Target, a Nif11 domain-containing protein from Halalkalibacter: MNSMEQLVDFLEVVRHDIRLKQNVQALLEQGKEVFVEGLVTLANNEYGYSLDKGEVMRIIEGEIEVAFNNWHQQYINCK

Starting design, a 79-residue minibinder: SPMEELRRLYIKLIPLLLFLIVTLNDAHKTAAAVANGTAPDPEAARREVRRLRKAAKRLRKQVRRQKRKIRRHKEKYFA

The predicted pose of the binder on its target:
């Protein structure tokens, strides 16, 4: 399973778990660097994935970064 | 190439899952504040829960559509 498939699979686990959602959102609110570091550590150490921080950062910084930053700004501004 | 197109399909799915995770968590927290009596304005909080749940429903539809695209692509090239 490549890094994208593993990341999607882990995010589905997070989507269905109240405490994981809280933890992941708290990381996301800290910015992309803390988010990637915390997400990868959580997935690998507690859920047995083999995510690579560099690869996940590249995924987040690519086309996803624009969508992520737009949503993050709207989230901050609306609260 | 079929692999590069698959990569692009996964890249589109990841932010949808992240947005869904945060939207669901916000709905849960806001609903819990109403139920616990800690919401400063319970009527505004109930309106916000309805708004967030509608947004989550739209995001779930987008996630299902994107997963269907990935499934069809895999069936075509990797069955």
């Amino acid at each position: 399973m490549n890094s994208m498939e593993q990341l999607v699979d882990f995010l589905e686990v997070v989507r269905h778990d109240i405490r994981l959602k809280q933890n992941v959102q708290a990381l996301l609110e800290q910015g992309k660097e803390v988010f990637v570091e915390g997400l990868v550590t959580l997935a690998n150490n507690e859920y047995g994935y083999s995510l690579d921080k560099g690869e996940v950062m590249r995924i987040i910084e690519g086309e996803i970064e624009v969508a992520f930053n737009n949503w993050h700004q709207q989230y901050i501004n609306c609260k | 190439s079929p692999m590069e197109e698959l990569r692009r399909l996964y890249i589109k799915l990841i932010p949808l899952l992240l947005f869904l995770i945060v939207t669901l968590n916000d709905a849960h927290k806001t609903a819990a504040a109403v139920a616990n009596g800690t919401a400063p304005d319970p009527e505004a909080a109930r309106r916000e829960v309805r708004r967030l749940r509608k947004a989550a429903k739209r995001l779930r539809k987008q996630v299902r559509r994107q997963k269907r695209k990935i499934r069809r692509h895999k069936e075509k090239y990797f069955a």

The site is almost entirely helical. Nonpolar target residues such as Met4, Val8, Leu11, Ile64, Phe68 and Trp71 are accompanied by polar ones, including Arg15, Lys21 and Gln25. The binder lays its first helix along this surface, while its second helix reaches the target's Glu5 and Glu12. All structures and binding effects here are computed, not measured.

The first trial combines P15L and F19K, and the predicted effect on binding is positive. Both lie in the binder's first helix. Pro15 touches the target's Ile64, whereas Leu15 meets Ala67 and Phe68. Lys19, like Phe19, rests against the target's Trp71. Leucine suits a helix better than proline does, which may help, though the credit cannot be divided. Both substitutions are carried forward.

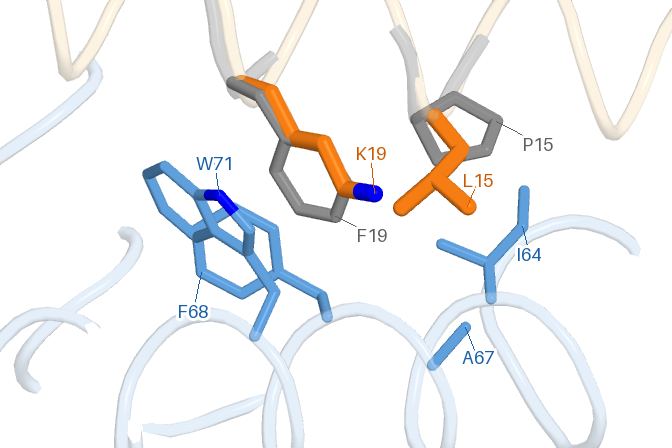
P15L and F19K by the target's Ile64, Ala67, Phe68 and Trp71, with old side chains gray, new ones orange and target residues blue. Throughout, dashed lines are the polar contacts of just the one model drawn; the discussion ignores those that don't recur across predictions.

Once Y10F and H28Q are made, the modelled interaction is undermined. Phe10 still covers the target's Met4, Glu5 and Val8, but lacks the hydroxyl that Tyr10 offers to Glu5. Gln28 keeps the histidine's contact with the target's Ile18. The lost hydrogen bond may contribute, but either substitution could be responsible.

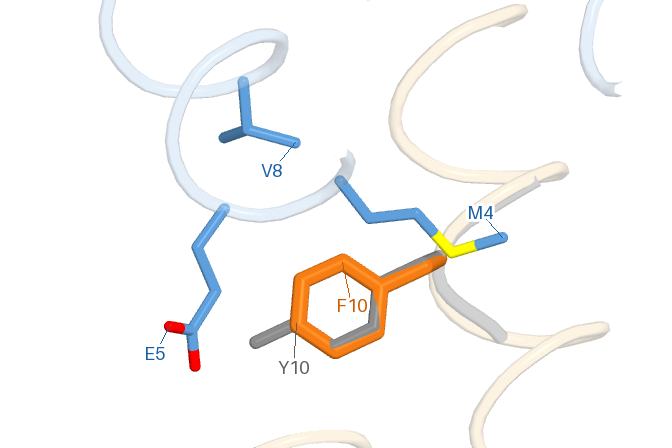
Y10F by the target's Met4, Glu5 and Val8, with the old binder laid onto the new pose.

Following R7F and R51G, predicted affinity decreases relative to the best design so far. Position 7 touches the target's Met4 either way, and position 51, in the second helix, has no consistent partner. The contacts do not explain the result, although glycine may destabilize that helix.

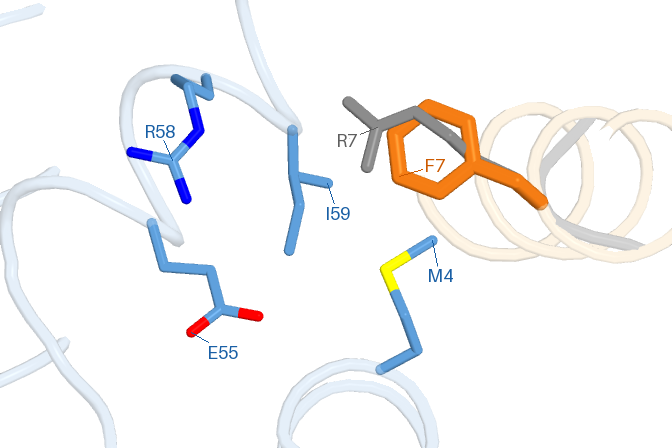
R7F with the target's Met4, Glu55, Arg58 and Ile59.

The variant with L15W and L20W is predicted to be about as effective as the best design so far. Trp15 adds the target's Ile64 and Trp71 to the leucine's partners, Ala67 and Phe68, and position 20 stays against the target's Arg15. The extra bulk fits without evident benefit, and both leucines remain.

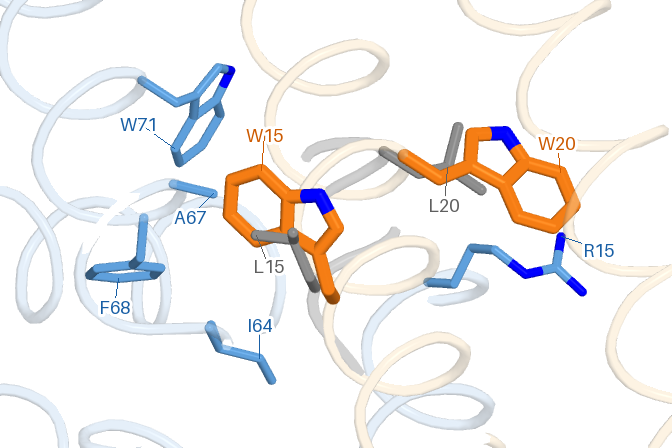
L15W and L20W with the target's Arg15, Ile64, Ala67, Phe68 and Trp71.

Together, L13W and R60I leave the binder far weaker in the prediction. Beforehand, Leu13 sits against the target's Val8, and Arg60, in the second helix, only grazes the target's Arg15. The variant cannot be placed reliably, so its contacts are unknown. Tryptophan may be too large here, but R60I could also be at fault.

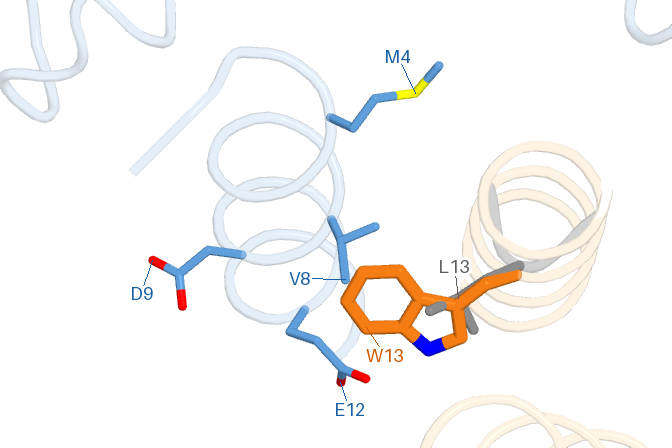
L13W laid onto the earlier design's pose, by the target's Met4, Val8, Asp9 and Glu12.

For K19D, we'd expect much weaker binding than for the best design so far. Lys19 lies against the target's Trp71, while the aspartate variant finds no dependable binding arrangement. A short, negatively charged side chain is probably a poor neighbor for the electron-rich indole ring.

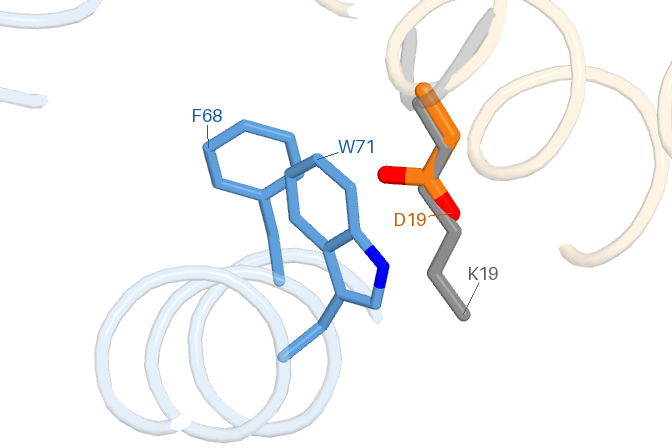
K19D laid onto the earlier design's pose, by the target's Phe68 and Trp71.

The computed effect of I14K with K74N is strongly negative. Ile14 nestles among the target's Leu7, Val8 and Ile64, and Lys74 forms a salt bridge with the target's Glu5. No trustworthy pose emerges for the variant. Burying a charge and removing an ion pair could each be costly.

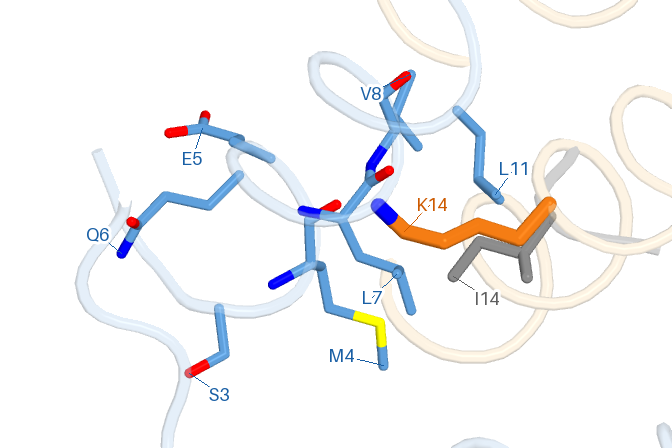
I14K laid onto the earlier design's pose, with target residues including Met4, Leu7, Val8 and Leu11.

With I21A and N25S, the predicted interaction is weakened. Ile21 spans the target's Leu11, Val14, Arg15 and Lys21, of which alanine reaches only Lys21. Ser25 preserves the hydrogen bond to the target's Gln25 but loses Gln22. The binder's Leu18 also leaves the target's Phe68. Minor gains elsewhere apparently fail to offset the thinner packing.

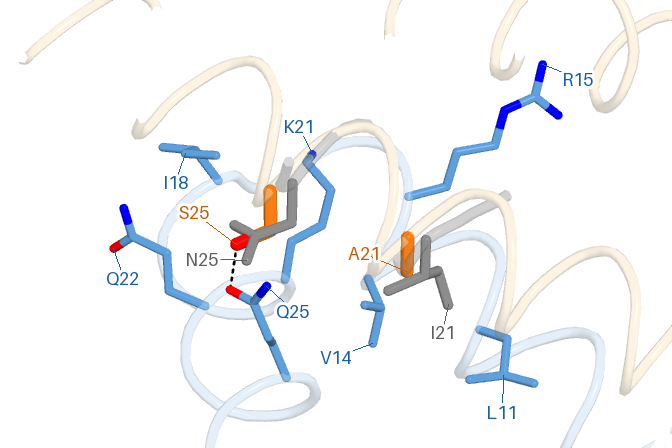
I21A and N25S with the target's Leu11, Val14, Arg15, Lys21, Gln22 and Gln25.

After Y10I, modelled affinity falls sharply. Tyr10 covers the target's Met4, Glu5 and Val8 and hydrogen-bonds to Glu5, but Ile10 holds no lasting contact. The binder shifts, and its Ile11, Leu18 and Val22 lose the target's Met4, Phe68 and Trp71, respectively. The broad ring seems to anchor this end of the helix.

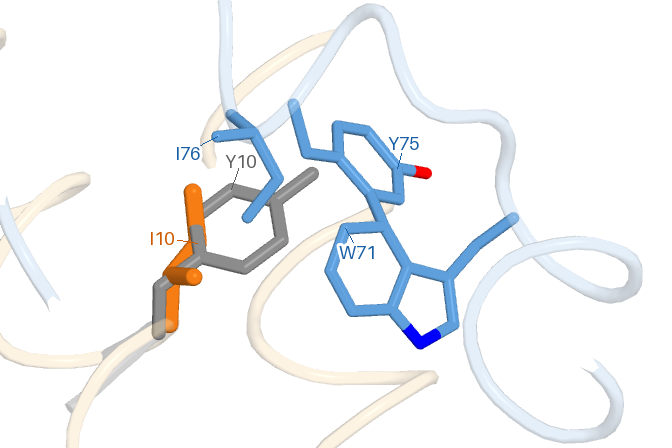
Y10I with the target's Trp71, Tyr75 and Ile76, and the old binder laid onto the new pose.

The I21Q variant is predicted to be a much weaker binder than the best design so far. Glutamine trades the isoleucine's packing for hydrogen bonds to the target's Gln25 and Lys21 backbone. The binder's Leu15 and Leu18 also part from the target's Phe68. As with alanine, contact with the target's Leu11 and Val14 disappears, suggesting that position 21 needs nonpolar bulk.

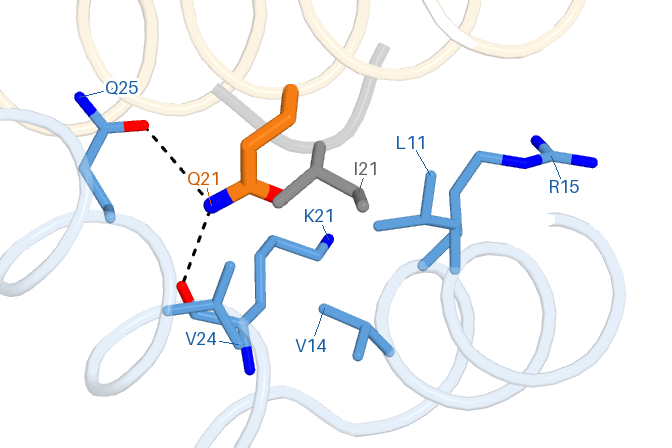
I21Q with the target's Leu11, Val14, Arg15, Lys21, Val24 and Gln25.

L24E makes for a stronger binder in the model. Leu24 simply leans on the target's Lys21. Glutamate keeps that contact and forms salt bridges with both Lys21 and Arg15 of the target, which probably explains the gain. It comes even though the binder's Tyr10 loses its hydrogen bond to the target's Glu5. Glu24 joins Leu15 and Lys19 in the best design so far.

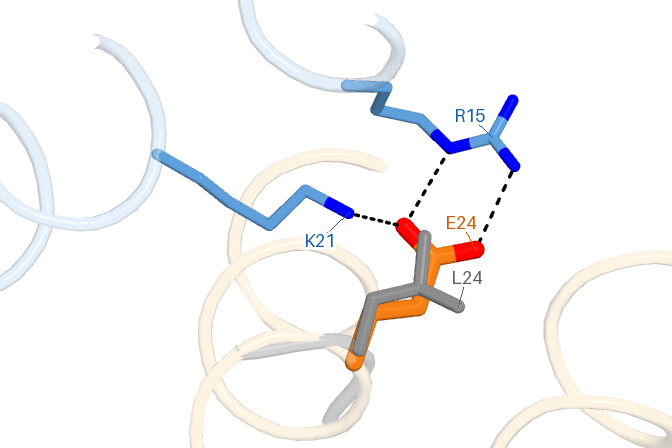
L24E with the target's Arg15 and Lys21.

For I14F, we'd expect weaker binding than for the best design so far. The ring keeps the target's Leu7 and Ile64, gives up Val8, and reaches Leu11 and Ile60. Some contacts appear elsewhere, but the binder's Arg7, Val22 and Leu52 lose the target's Met4, Phe68 and Tyr75, respectively. The larger side chain may disturb how the binder seats.

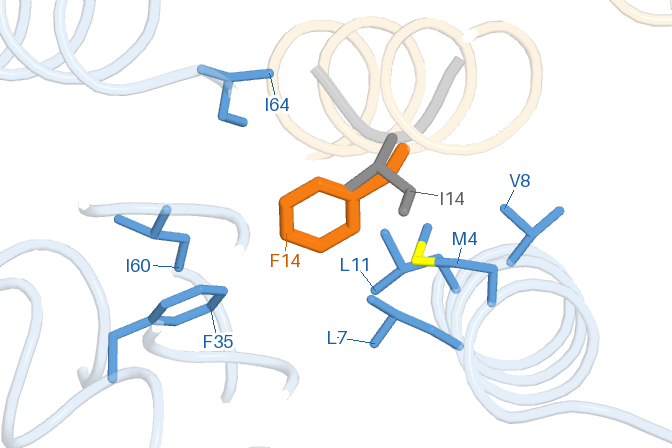
I14F with the target's Met4, Leu7, Val8, Leu11, Phe35, Ile60 and Ile64.

The predicted effect of E48R is neutral. In the second helix, Glu48 only brushes the target's Lys79, and arginine brushes Tyr75 as well. The binder's Arg51 gains a hydrogen bond to the Lys79 backbone. This position seems too peripheral for its charge to matter much, and Glu48 stays.

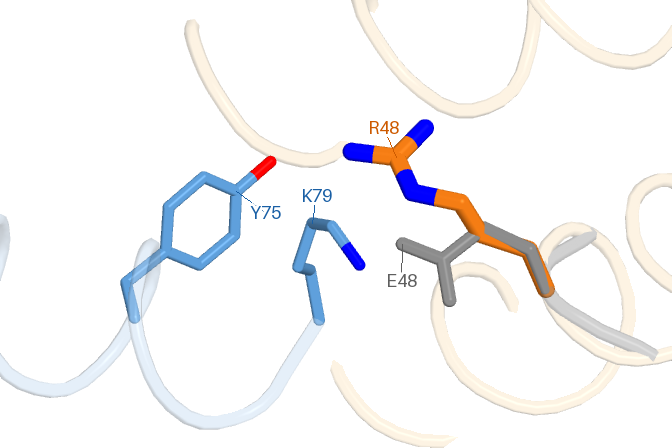
E48R with the target's Tyr75 and Lys79.

Once K19A and K74R are introduced, the computed interaction suffers. Ala19 still touches the target's Trp71, and Arg74 retains the salt bridge to the target's Glu5. However, the binder's Leu18 and Val22 lose the target's Phe68, and its Leu52 loses Tyr75. These losses lie near position 19, so alanine may be too small, though K74R cannot be excluded.

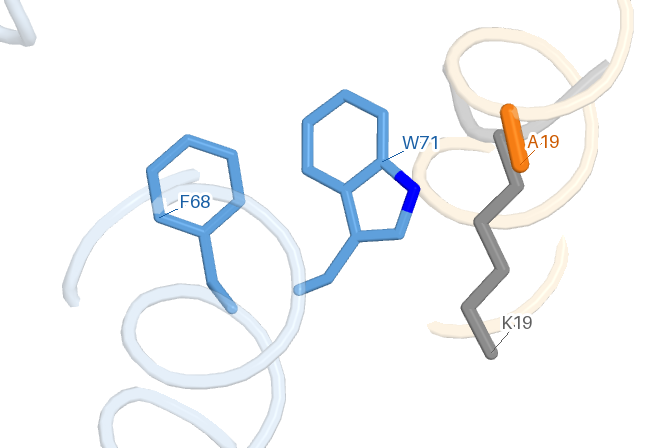
K19A with the target's Phe68 and Trp71.

Following L13V, predicted affinity is roughly maintained. Valine meets the target's Val8 as leucine does, and the binder's Tyr10 regains its hydrogen bond to the target's Glu5. A smaller aliphatic side chain seems sufficient, but with no clear gain Leu13 is kept.

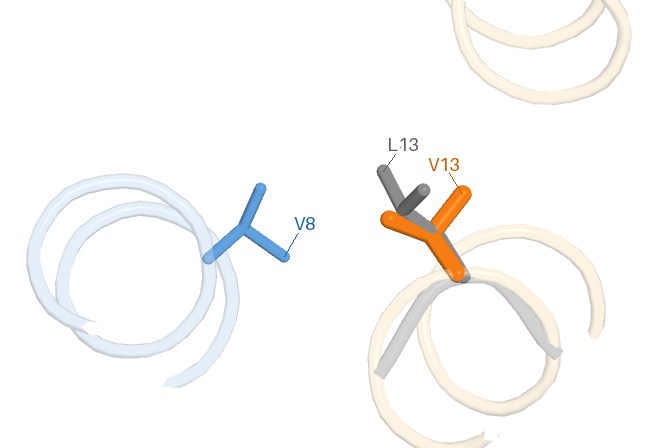
L13V with the target's Val8.

The K19Q variant is expected to bind about as well as the best design so far. Glutamine, like lysine, lies against the target's Trp71. Positive charge thus appears dispensable, and the aspartate and alanine results suggest that reach along the ring matters more. Lys19 is retained.

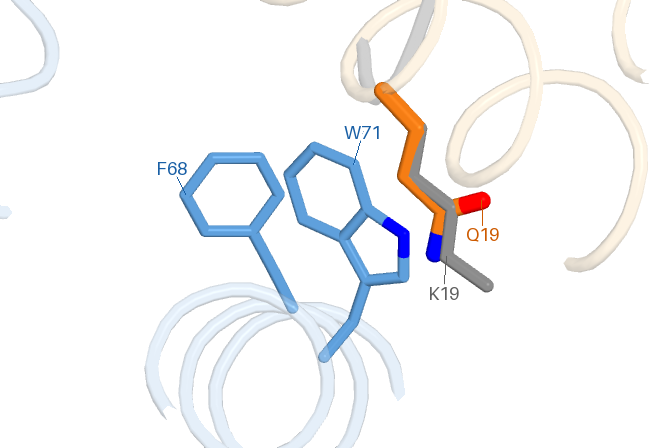
K19Q with the target's Phe68 and Trp71.

N25D leaves the binder about equally good in the prediction. Aspartate keeps the asparagine's contacts with the target's Lys21, Gln22 and Gln25, but loses the hydrogen bond to Gln25. That bond does not appear essential, and Asn25 stays.

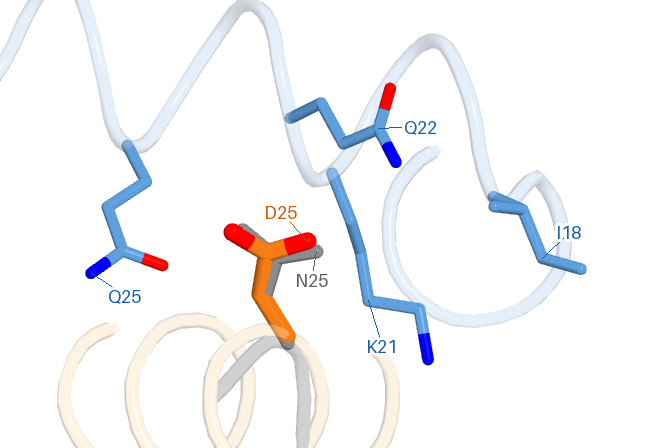
N25D with the target's Ile18, Lys21, Gln22 and Gln25.

The best design overall carries P15L, F19K and L24E. Its interface is modelled with confidence, and it is predicted to bind far better than the starting design.

Final sequence: SPMEELRRLYIKLILLLLKLIVTENDAHKTAAAVANGTAPDPEAARREVRRLRKAAKRLRKQVRRQKRKIRRHKEKYFA

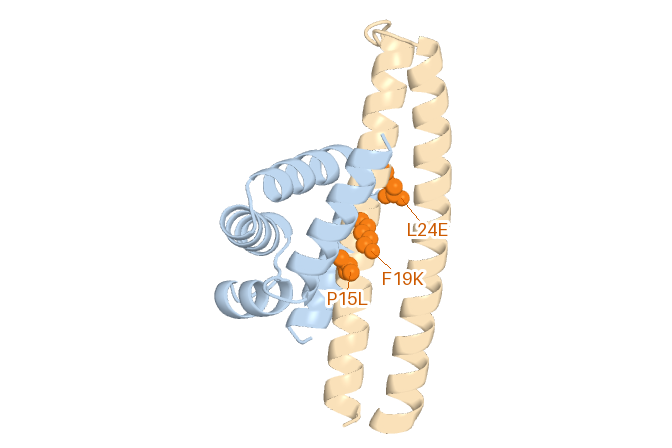
The final complex, with the target pale blue, the binder pale orange and side chains that differ from the start as orange spheres.

For this target, the predictions favor a helix with a well-fitted nonpolar face. They favor tyrosine at binder position 10, over the target's Met4 and Val8, and isoleucine at 14 and 21, against the target's Leu7 and Ile64 and its Leu11 and Val14, respectively. Leucines at 15 and 18 and valine at 22 gather around the target's Phe68, a contact lost in several variants with weaker predicted binding.

Along the edges, the predictions favor lysine or glutamine at binder position 19, beside the target's Trp71, and glutamate at 24, between the target's Arg15 and Lys21. Position 13 accepts valine, 25 accepts aspartate, and 48 tolerates either charge. The substitutions to avoid are isoleucine at 10, phenylalanine at 14, aspartate at 19 and glutamine at 21. Lysine at 14, tryptophan at 13 and alanine at 19 or 21 are also suspect, though each is seen only alongside another change.